# A minibinder against a Bacilli eL8/eL30/eS12/Gadd45 domain protein

The binder covers a target surface made of a helix with exposed aromatic side chains, the partly hydrophobic loop after it, and a charged helix near the C-terminus. The target is a ribosomal protein eL8/eL30/eS12/Gadd45 domain-containing protein from Bacilli, possibly one domain of it.

Target sequence: MHDNRQKVLNLLGLARRANKLVTGQDLVLAAIRKQKVALVFLAHDGGASSQKKFTDKAHFYQIPLVTDFTRDELTNATGMARSVIGVNDQGFAKQMKAYLRKQEDDT

Starting binder, 81 residues: SEDEEKLERDQREIIEEIVREAKSGEEAAAKLIRAYDAAVFFFPKKKKKELFTKPVRAALEKFPDDPEAQRILRELLREVQ

All structures and effects on binding described here are computed, not measured. Each design adds replacements to the reference, meaning the best binder so far, and is compared with it.

## The central helix and loop of the target

With p.Ile14Asn, the complex is predicted to be looser than with the starting reference. Ile14, on binder helix 1, rests against target Gln62. The asparagine variant has no reliable modelled position, but a shorter, polar side chain probably covers that glutamine less well. Ile14 stays.

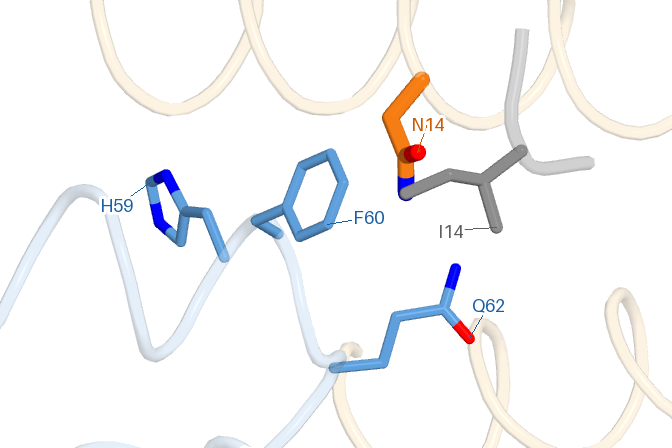
Close-up of p.Ile14Asn, with the old side chain in gray, the new one in orange, and target His59, Phe60 and Gln62 in blue. In every panel, a dashed line is a polar contact in that particular model; the description keeps to bonds found in a majority of the models.

Relative to the reference, p.Phe42Arg/p.Lys45His/p.Glu79Asp is expected to be detrimental to binding. Phe42, on binder helix 2, nestles against target Ala58, His59 and Leu65, while binder Lys45 and Glu79 only graze the target's C-terminal end. The variant's placement is uncertain. Putting a charge in the ring's largely nonpolar site is a plausible cause, though no replacement is isolated.

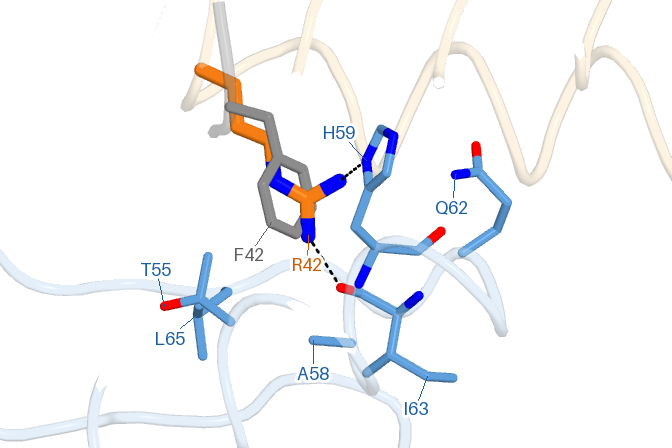
The p.Phe42Arg replacement beside target Ala58, His59 and Leu65.

Think of p.Asp3Tyr/p.Asp10Glu/p.Phe42Tyr as a large predicted upgrade to binding. On binder helix 1, Asp3 trades a salt bridge with target Lys52 for a tyrosine that lies across Lys52, Thr55 and Asp56 and hydrogen-bonds to Asp56. Binder Lys6 also gains a salt bridge to that aspartate. Where Asp10 only brushes target His59, the longer Glu10 hydrogen-bonds to it and leans on both His59 and Phe60.

Binder Tyr42 keeps the phenylalanine's packing and adds hydrogen bonds to the backbone of target His59 and Ile63, which suits a ring tipped with a hydroxyl. Any of the three replacements may contribute, and all pass into the new reference.

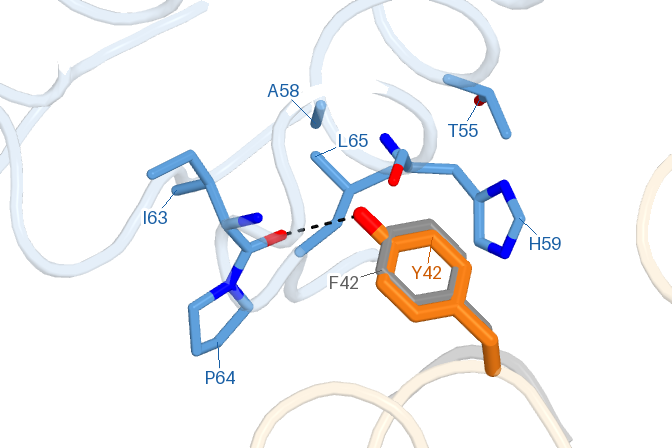
The p.Phe42Tyr replacement among target Ala58, His59, Ile63 and Leu65.

## The target's C-terminal helix and the wider interface

After p.Tyr3Lys/p.Leu7Thr/p.Phe41Ser, the modelled interface is much less stable. In the reference, binder Tyr3 covers target Lys52, Leu7 meets target His59, and Phe41 sits among target Pro64, Val66, Lys97 and Leu100. No dependable arrangement emerges for the variant. Removing two rings and shortening the leucine probably sacrifices too much packing.

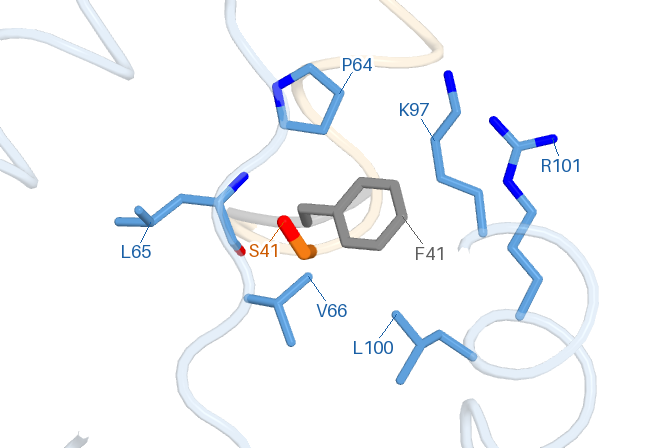
The p.Phe41Ser replacement, laid onto the reference pose, with target Pro64, Val66, Lys97 and Leu100.

A note on p.Lys48Arg: it leaves predicted affinity about as it is. On binder helix 3, either side chain forms a salt bridge with target Glu104, as fits their shared positive charge. Binder Val40 and Glu79 pick up contacts with target Arg101 without evident benefit, and the reference keeps Lys48.

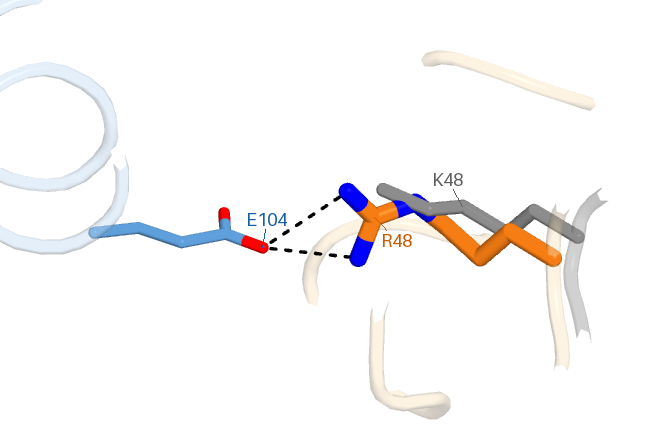
The p.Lys48Arg replacement with target Glu104.

The p.Val40Lys variant looks, in prediction, like a much worse binder than the reference. Val40, on binder helix 2, skims target Arg101 and Glu104. Lysine lies against Arg101, while binder Glu10 loses its packing with target His59 and Phe60. Bringing two positive charges together may cost more than the added contact provides.

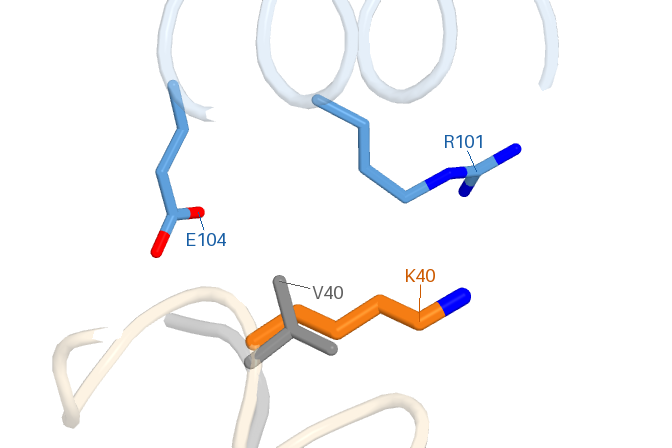
The p.Val40Lys replacement near target Arg101 and Glu104.

## Binder helix 1

The complex bearing p.Tyr3Asn is predicted to be far looser than the reference complex. Binder Tyr3 spans target Lys52, Thr55 and Asp56 and hydrogen-bonds to the last, whereas the variant cannot be placed reliably. Asparagine can also form hydrogen bonds, so the result suggests that the ring's reach and broad surface matter.

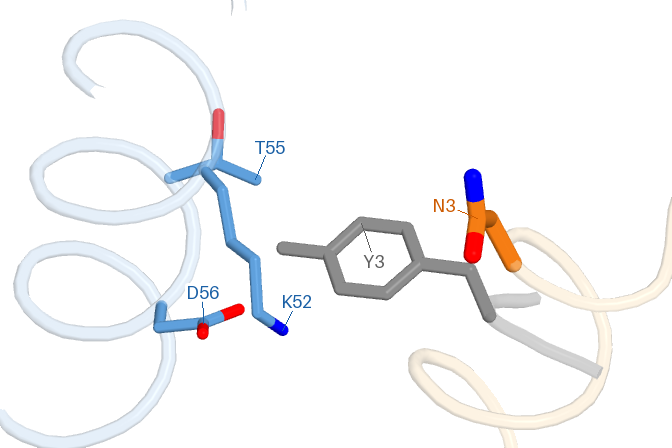
The p.Tyr3Asn replacement beside target Lys52, Thr55 and Asp56.

Compared with the reference, p.Glu10Pro is expected to be highly detrimental to binding. Binder Glu10 bonds to target His59 and rests on Phe60, but proline scarcely reaches His59. Binder Tyr3 also loses hold of target Asp56, and binder Phe43 leaves His59. Proline lacks a backbone amide hydrogen and may distort helix 1, which could explain these wider losses.

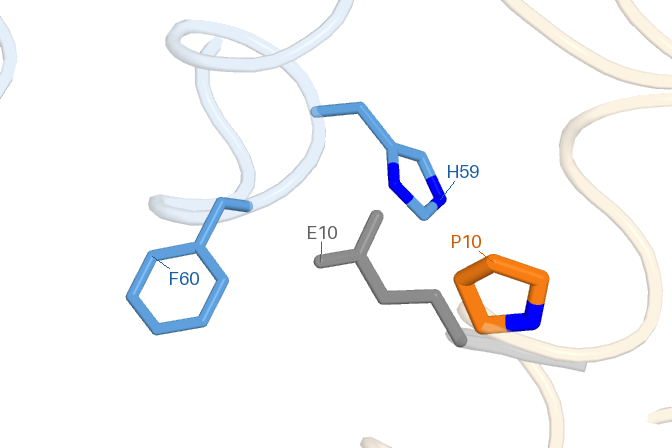
The p.Glu10Pro replacement with target His59 and Phe60.

## The aromatic end of binder helix 2

Think of p.Arg34Lys/p.Phe41Tyr/p.Tyr42Leu as a large downgrade to computed binding. In the reference, binder Arg34 hydrogen-bonds to target Gln35, and the two rings engage the target loop around Pro64 and Leu65. The variant's contacts are uncertain. Leucine cannot reproduce the hydrogen bonds of the Tyr42 hydroxyl, but the other replacements may share the blame.

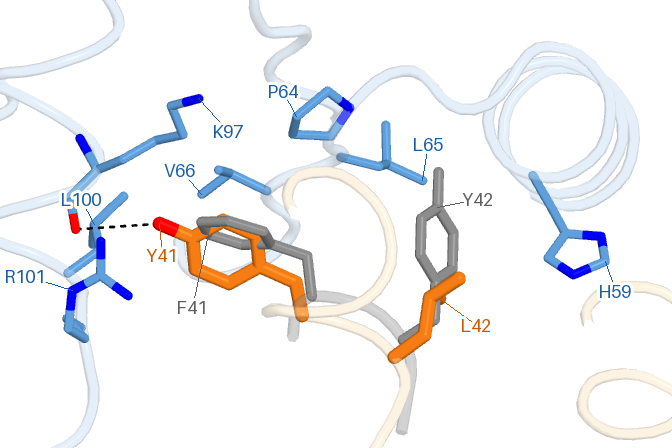
The p.Phe41Tyr/p.Tyr42Leu replacements with target His59, Pro64, Leu65 and Val66.

The interface after p.Tyr42Ile is predicted to be far less stable. Binder Tyr42 fits against target Ala58, His59 and Leu65 while bonding to the target backbone, and the variant finds no convincing fit. Isoleucine is branched and has neither ring nor hydroxyl, so hydrophobicity alone appears insufficient here.

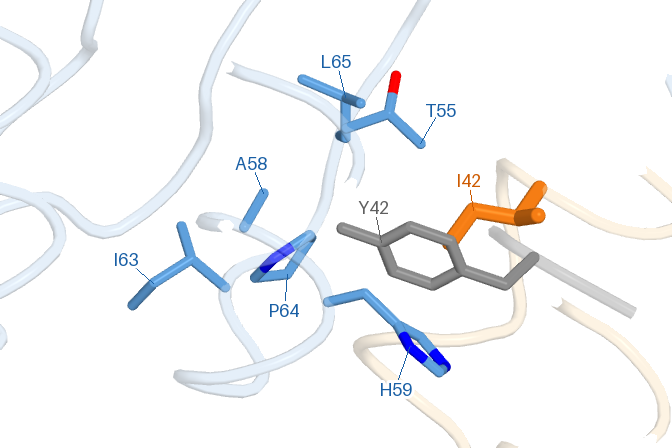
The p.Tyr42Ile replacement among target Ala58, His59, Ile63 and Leu65.

A note on p.Phe41Tyr alone: it weakens predicted affinity. The binder's ring still meets target Pro64, Val66 and Lys97, but exchanges Leu100 for Leu65. Binder Glu10 also stops packing against target His59 and Phe60. The added hydroxyl gains no hydrogen bond, suggesting that this mostly nonpolar site prefers a plain ring.

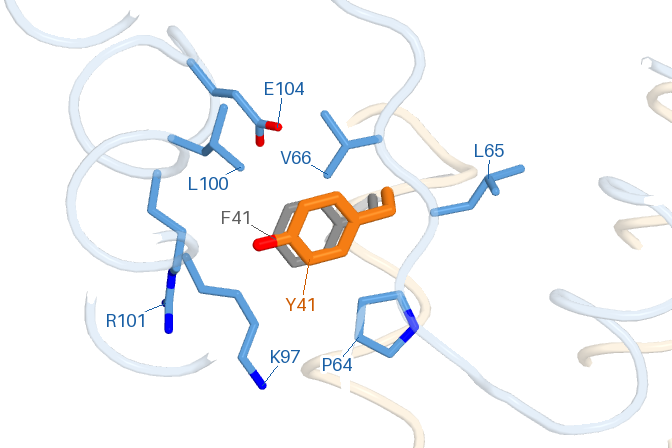
The p.Phe41Tyr replacement with target Pro64, Leu65, Val66, Lys97 and Leu100.

As modelled, p.Arg34Leu/p.Asp37Arg/p.Phe41Leu looks like a far worse binder than the reference. Binder Arg34 normally bonds to target Gln35, Asp37 pairs with target Arg101, and Phe41 lies beside target Leu100. Without a trustworthy structure for the variant, a lost hydrogen bond, charge repulsion and reduced packing are all possible causes.

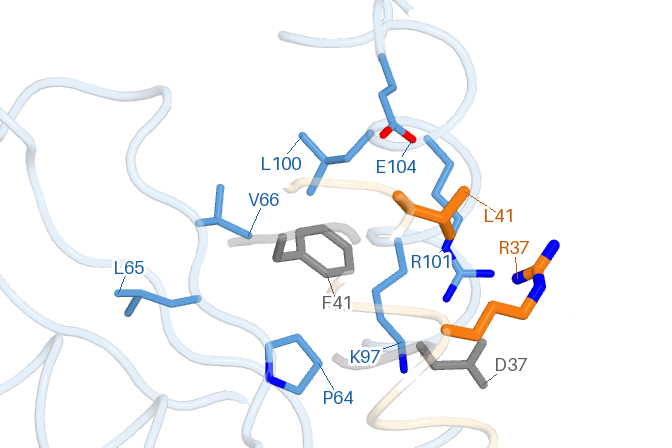
The p.Asp37Arg/p.Phe41Leu replacements, laid onto the reference pose, near target Pro64, Lys97, Leu100 and Arg101.

## The interface rim and helix 1

The complex bearing p.Lys31Arg/p.Lys48Arg/p.Ala58Glu is expected to be about as tight as the reference complex. Binder positions 31 and 58 make no lasting target contact before or after. Here Arg48 does not maintain the salt bridge to target Glu104, and binder Glu10 and Phe43 lose packing around target His59. These losses do not explain the neutral result, and the reference is unchanged.

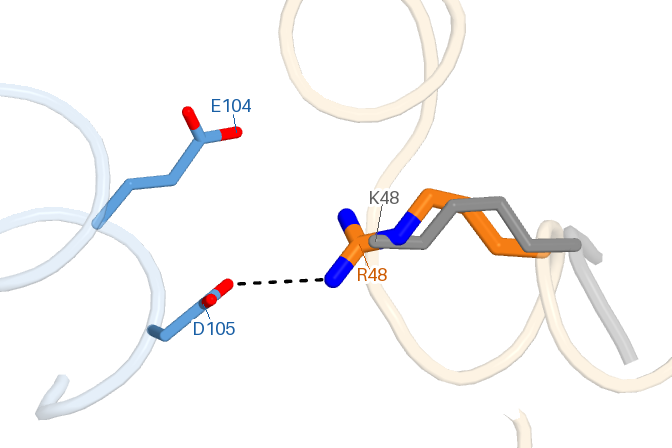
The p.Lys48Arg replacement near target Glu104 and Asp105.

Relative to the reference, p.Tyr3Phe/p.Leu7Ala/p.Phe41Ile is predicted to be strongly detrimental to binding. The binder gives up the hydroxyl available to target Asp56, most of the side chain that meets target His59, and the ring beside target Pro64 and Val66. All three new residues are hydrophobic, yet no clear binding arrangement results, hinting that shape and hydrogen bonding count too.

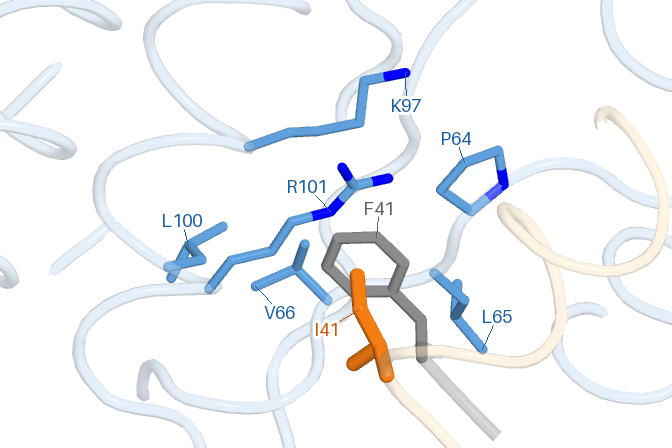
The p.Phe41Ile replacement, laid onto the reference pose, with target Pro64, Val66 and Leu100.

Think of p.Ile15Leu as an upgrade to predicted binding. Neither residue at this helix 1 position keeps contact with the target, but binder Gln11, one turn away, gains packing against target His59. Leucine generally suits helices better than isoleucine and may adjust how this one sits, although direct contacts do not explain the gain. Leu15 joins the reference.

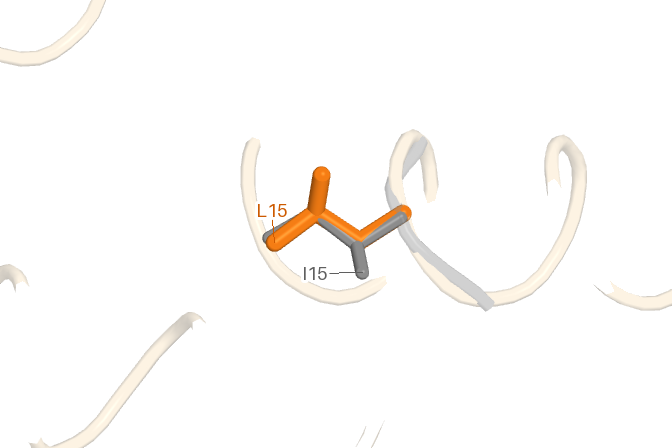
The p.Ile15Leu replacement, with no target residue close enough to be drawn.

## Polar contacts around the aromatic core

After p.Glu10Asp/p.Ile14Lys/p.Arg34Met, the computed interface is much less stable. The shorter binder Asp10 hardly reaches target His59. Binder Lys14 and Met34 merely graze target Gln62, replacing the packing of Ile14 there and a hydrogen bond from Arg34 to the backbone of target Tyr61.

Binder Gln11 also loses its bond to Gln62, and Ala38 leaves target Pro64. This spread of losses apparently outweighs a new contact between binder Tyr42 and target Thr55.

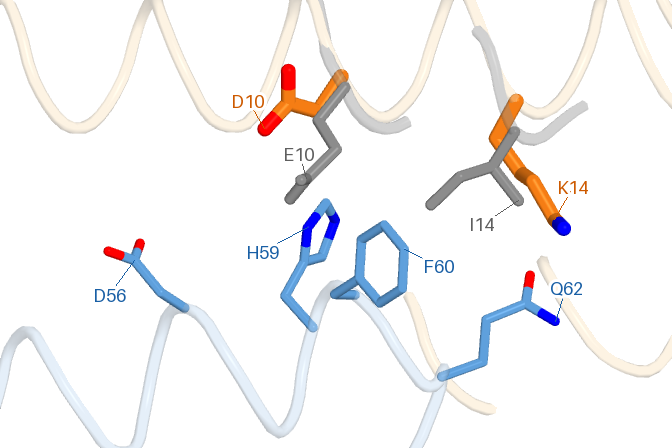
The p.Glu10Asp/p.Ile14Lys replacements with target His59, Phe60 and Gln62.

A note on p.Lys6His/p.Leu7Arg/p.Arg34Gln: it lowers expected affinity. Binder Arg7 still lies against target His59, and Gln34 swaps the bond to target Tyr61 for bonds to Gln35 and the Gln62 backbone. Binder Ile14 and Phe41 even gain packing. However, His6 drops the salt bridge to target Asp56, and Tyr3 disengages from target Thr55 and Asp56. Weakening that patch is the likeliest cost.

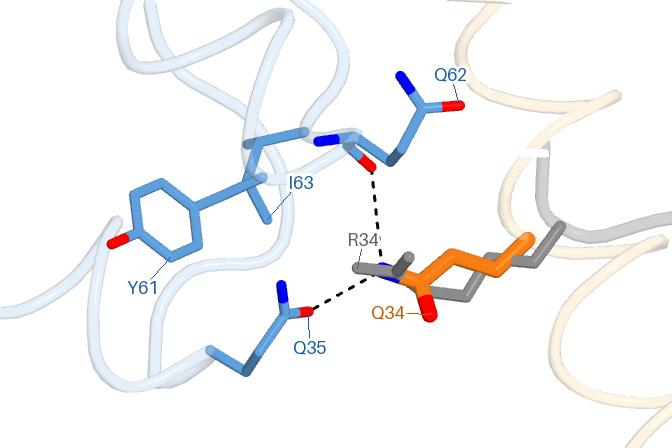
The p.Arg34Gln replacement beside target Gln35, Tyr61 and Gln62.

The p.Glu26Arg/p.Lys48Arg/p.Glu79Gln variant looks, in prediction, like a better binder than the reference. Binder Lys48 has no persistent partner in this reference, whereas Arg48 forms a salt bridge with target Glu104. Binder positions 26 and 79 stay out of steady contact. Since p.Lys48Arg alone is neutral in an earlier design, the bridge may not be the whole explanation, and the shift in overall charge could contribute. All three replacements are carried forward.

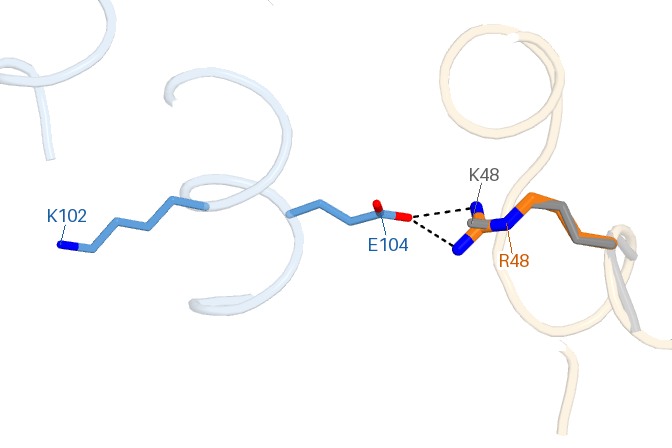
The p.Lys48Arg replacement with target Lys102 and Glu104.

The complex bearing p.Tyr3Glu/p.Glu10Leu/p.Arg34Leu is predicted to be far looser than the reference complex. Binder Glu3 pairs with target Lys52, but loses the ring's packing and brings a negative charge close to target Asp56. Leu10 still covers target His59 and Phe60, without the hydrogen bond, and Leu34 gives up the bond to target Gln35. Repulsion and lost polar contacts probably both contribute.

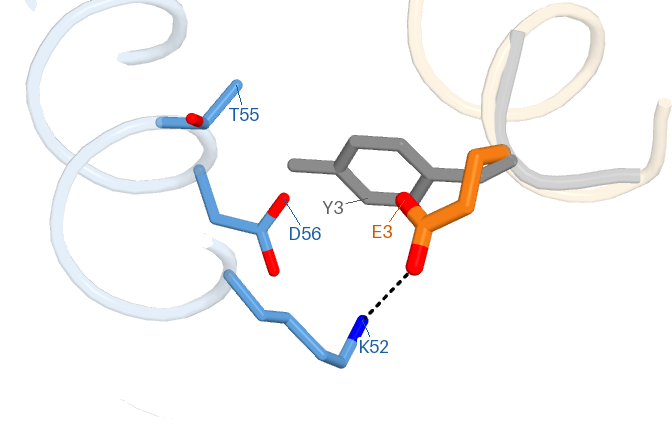
The p.Tyr3Glu replacement beside target Lys52, Thr55 and Asp56.

## The whole interface

The best design carries p.Asp3Tyr/p.Asp10Glu/p.Ile15Leu/p.Glu26Arg/p.Phe42Tyr/p.Lys48Arg/p.Glu79Gln. Its interface is modelled with confidence, and it is predicted to bind far better than the starting binder.

Final sequence: SEYEEKLEREQREILEEIVREAKSGREAAAKLIRAYDAAVFYFPKKKRKELFTKPVRAALEKFPDDPEAQRILRELLRQVQ

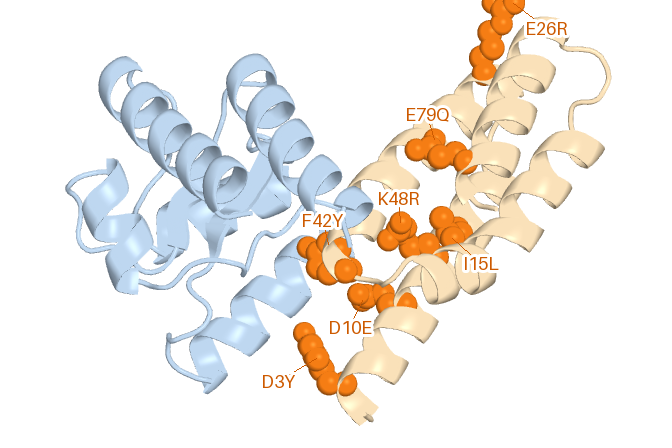
The final complex, with the target in pale blue, the binder in pale orange, and side chains that differ from the start as orange spheres.

The predictions favor three aromatic anchors on the binder: Tyr3 across target Lys52, Thr55 and Asp56, Phe41 among target Pro64, Val66, Lys97 and Leu100, and Tyr42 reaching the backbone of target His59 and Ile63. Binder Leu7, Glu10, Gln11 and Phe43 surround target His59, with position 10 apparently suited to a long side chain that can hydrogen-bond. Hydrophobic Ile14 covers target Gln62, and leucine is favored at neighboring binder position 15.

Around this core, the favored design pairs binder Lys6 with target Asp56, Asp37 with target Lys97 and Arg101, Arg48 with target Glu104, and Arg34 with target Gln35. The predictions argue against removing the anchor rings, adding a hydroxyl at binder position 41, or placing proline at 10, asparagine at 14 or lysine at 40.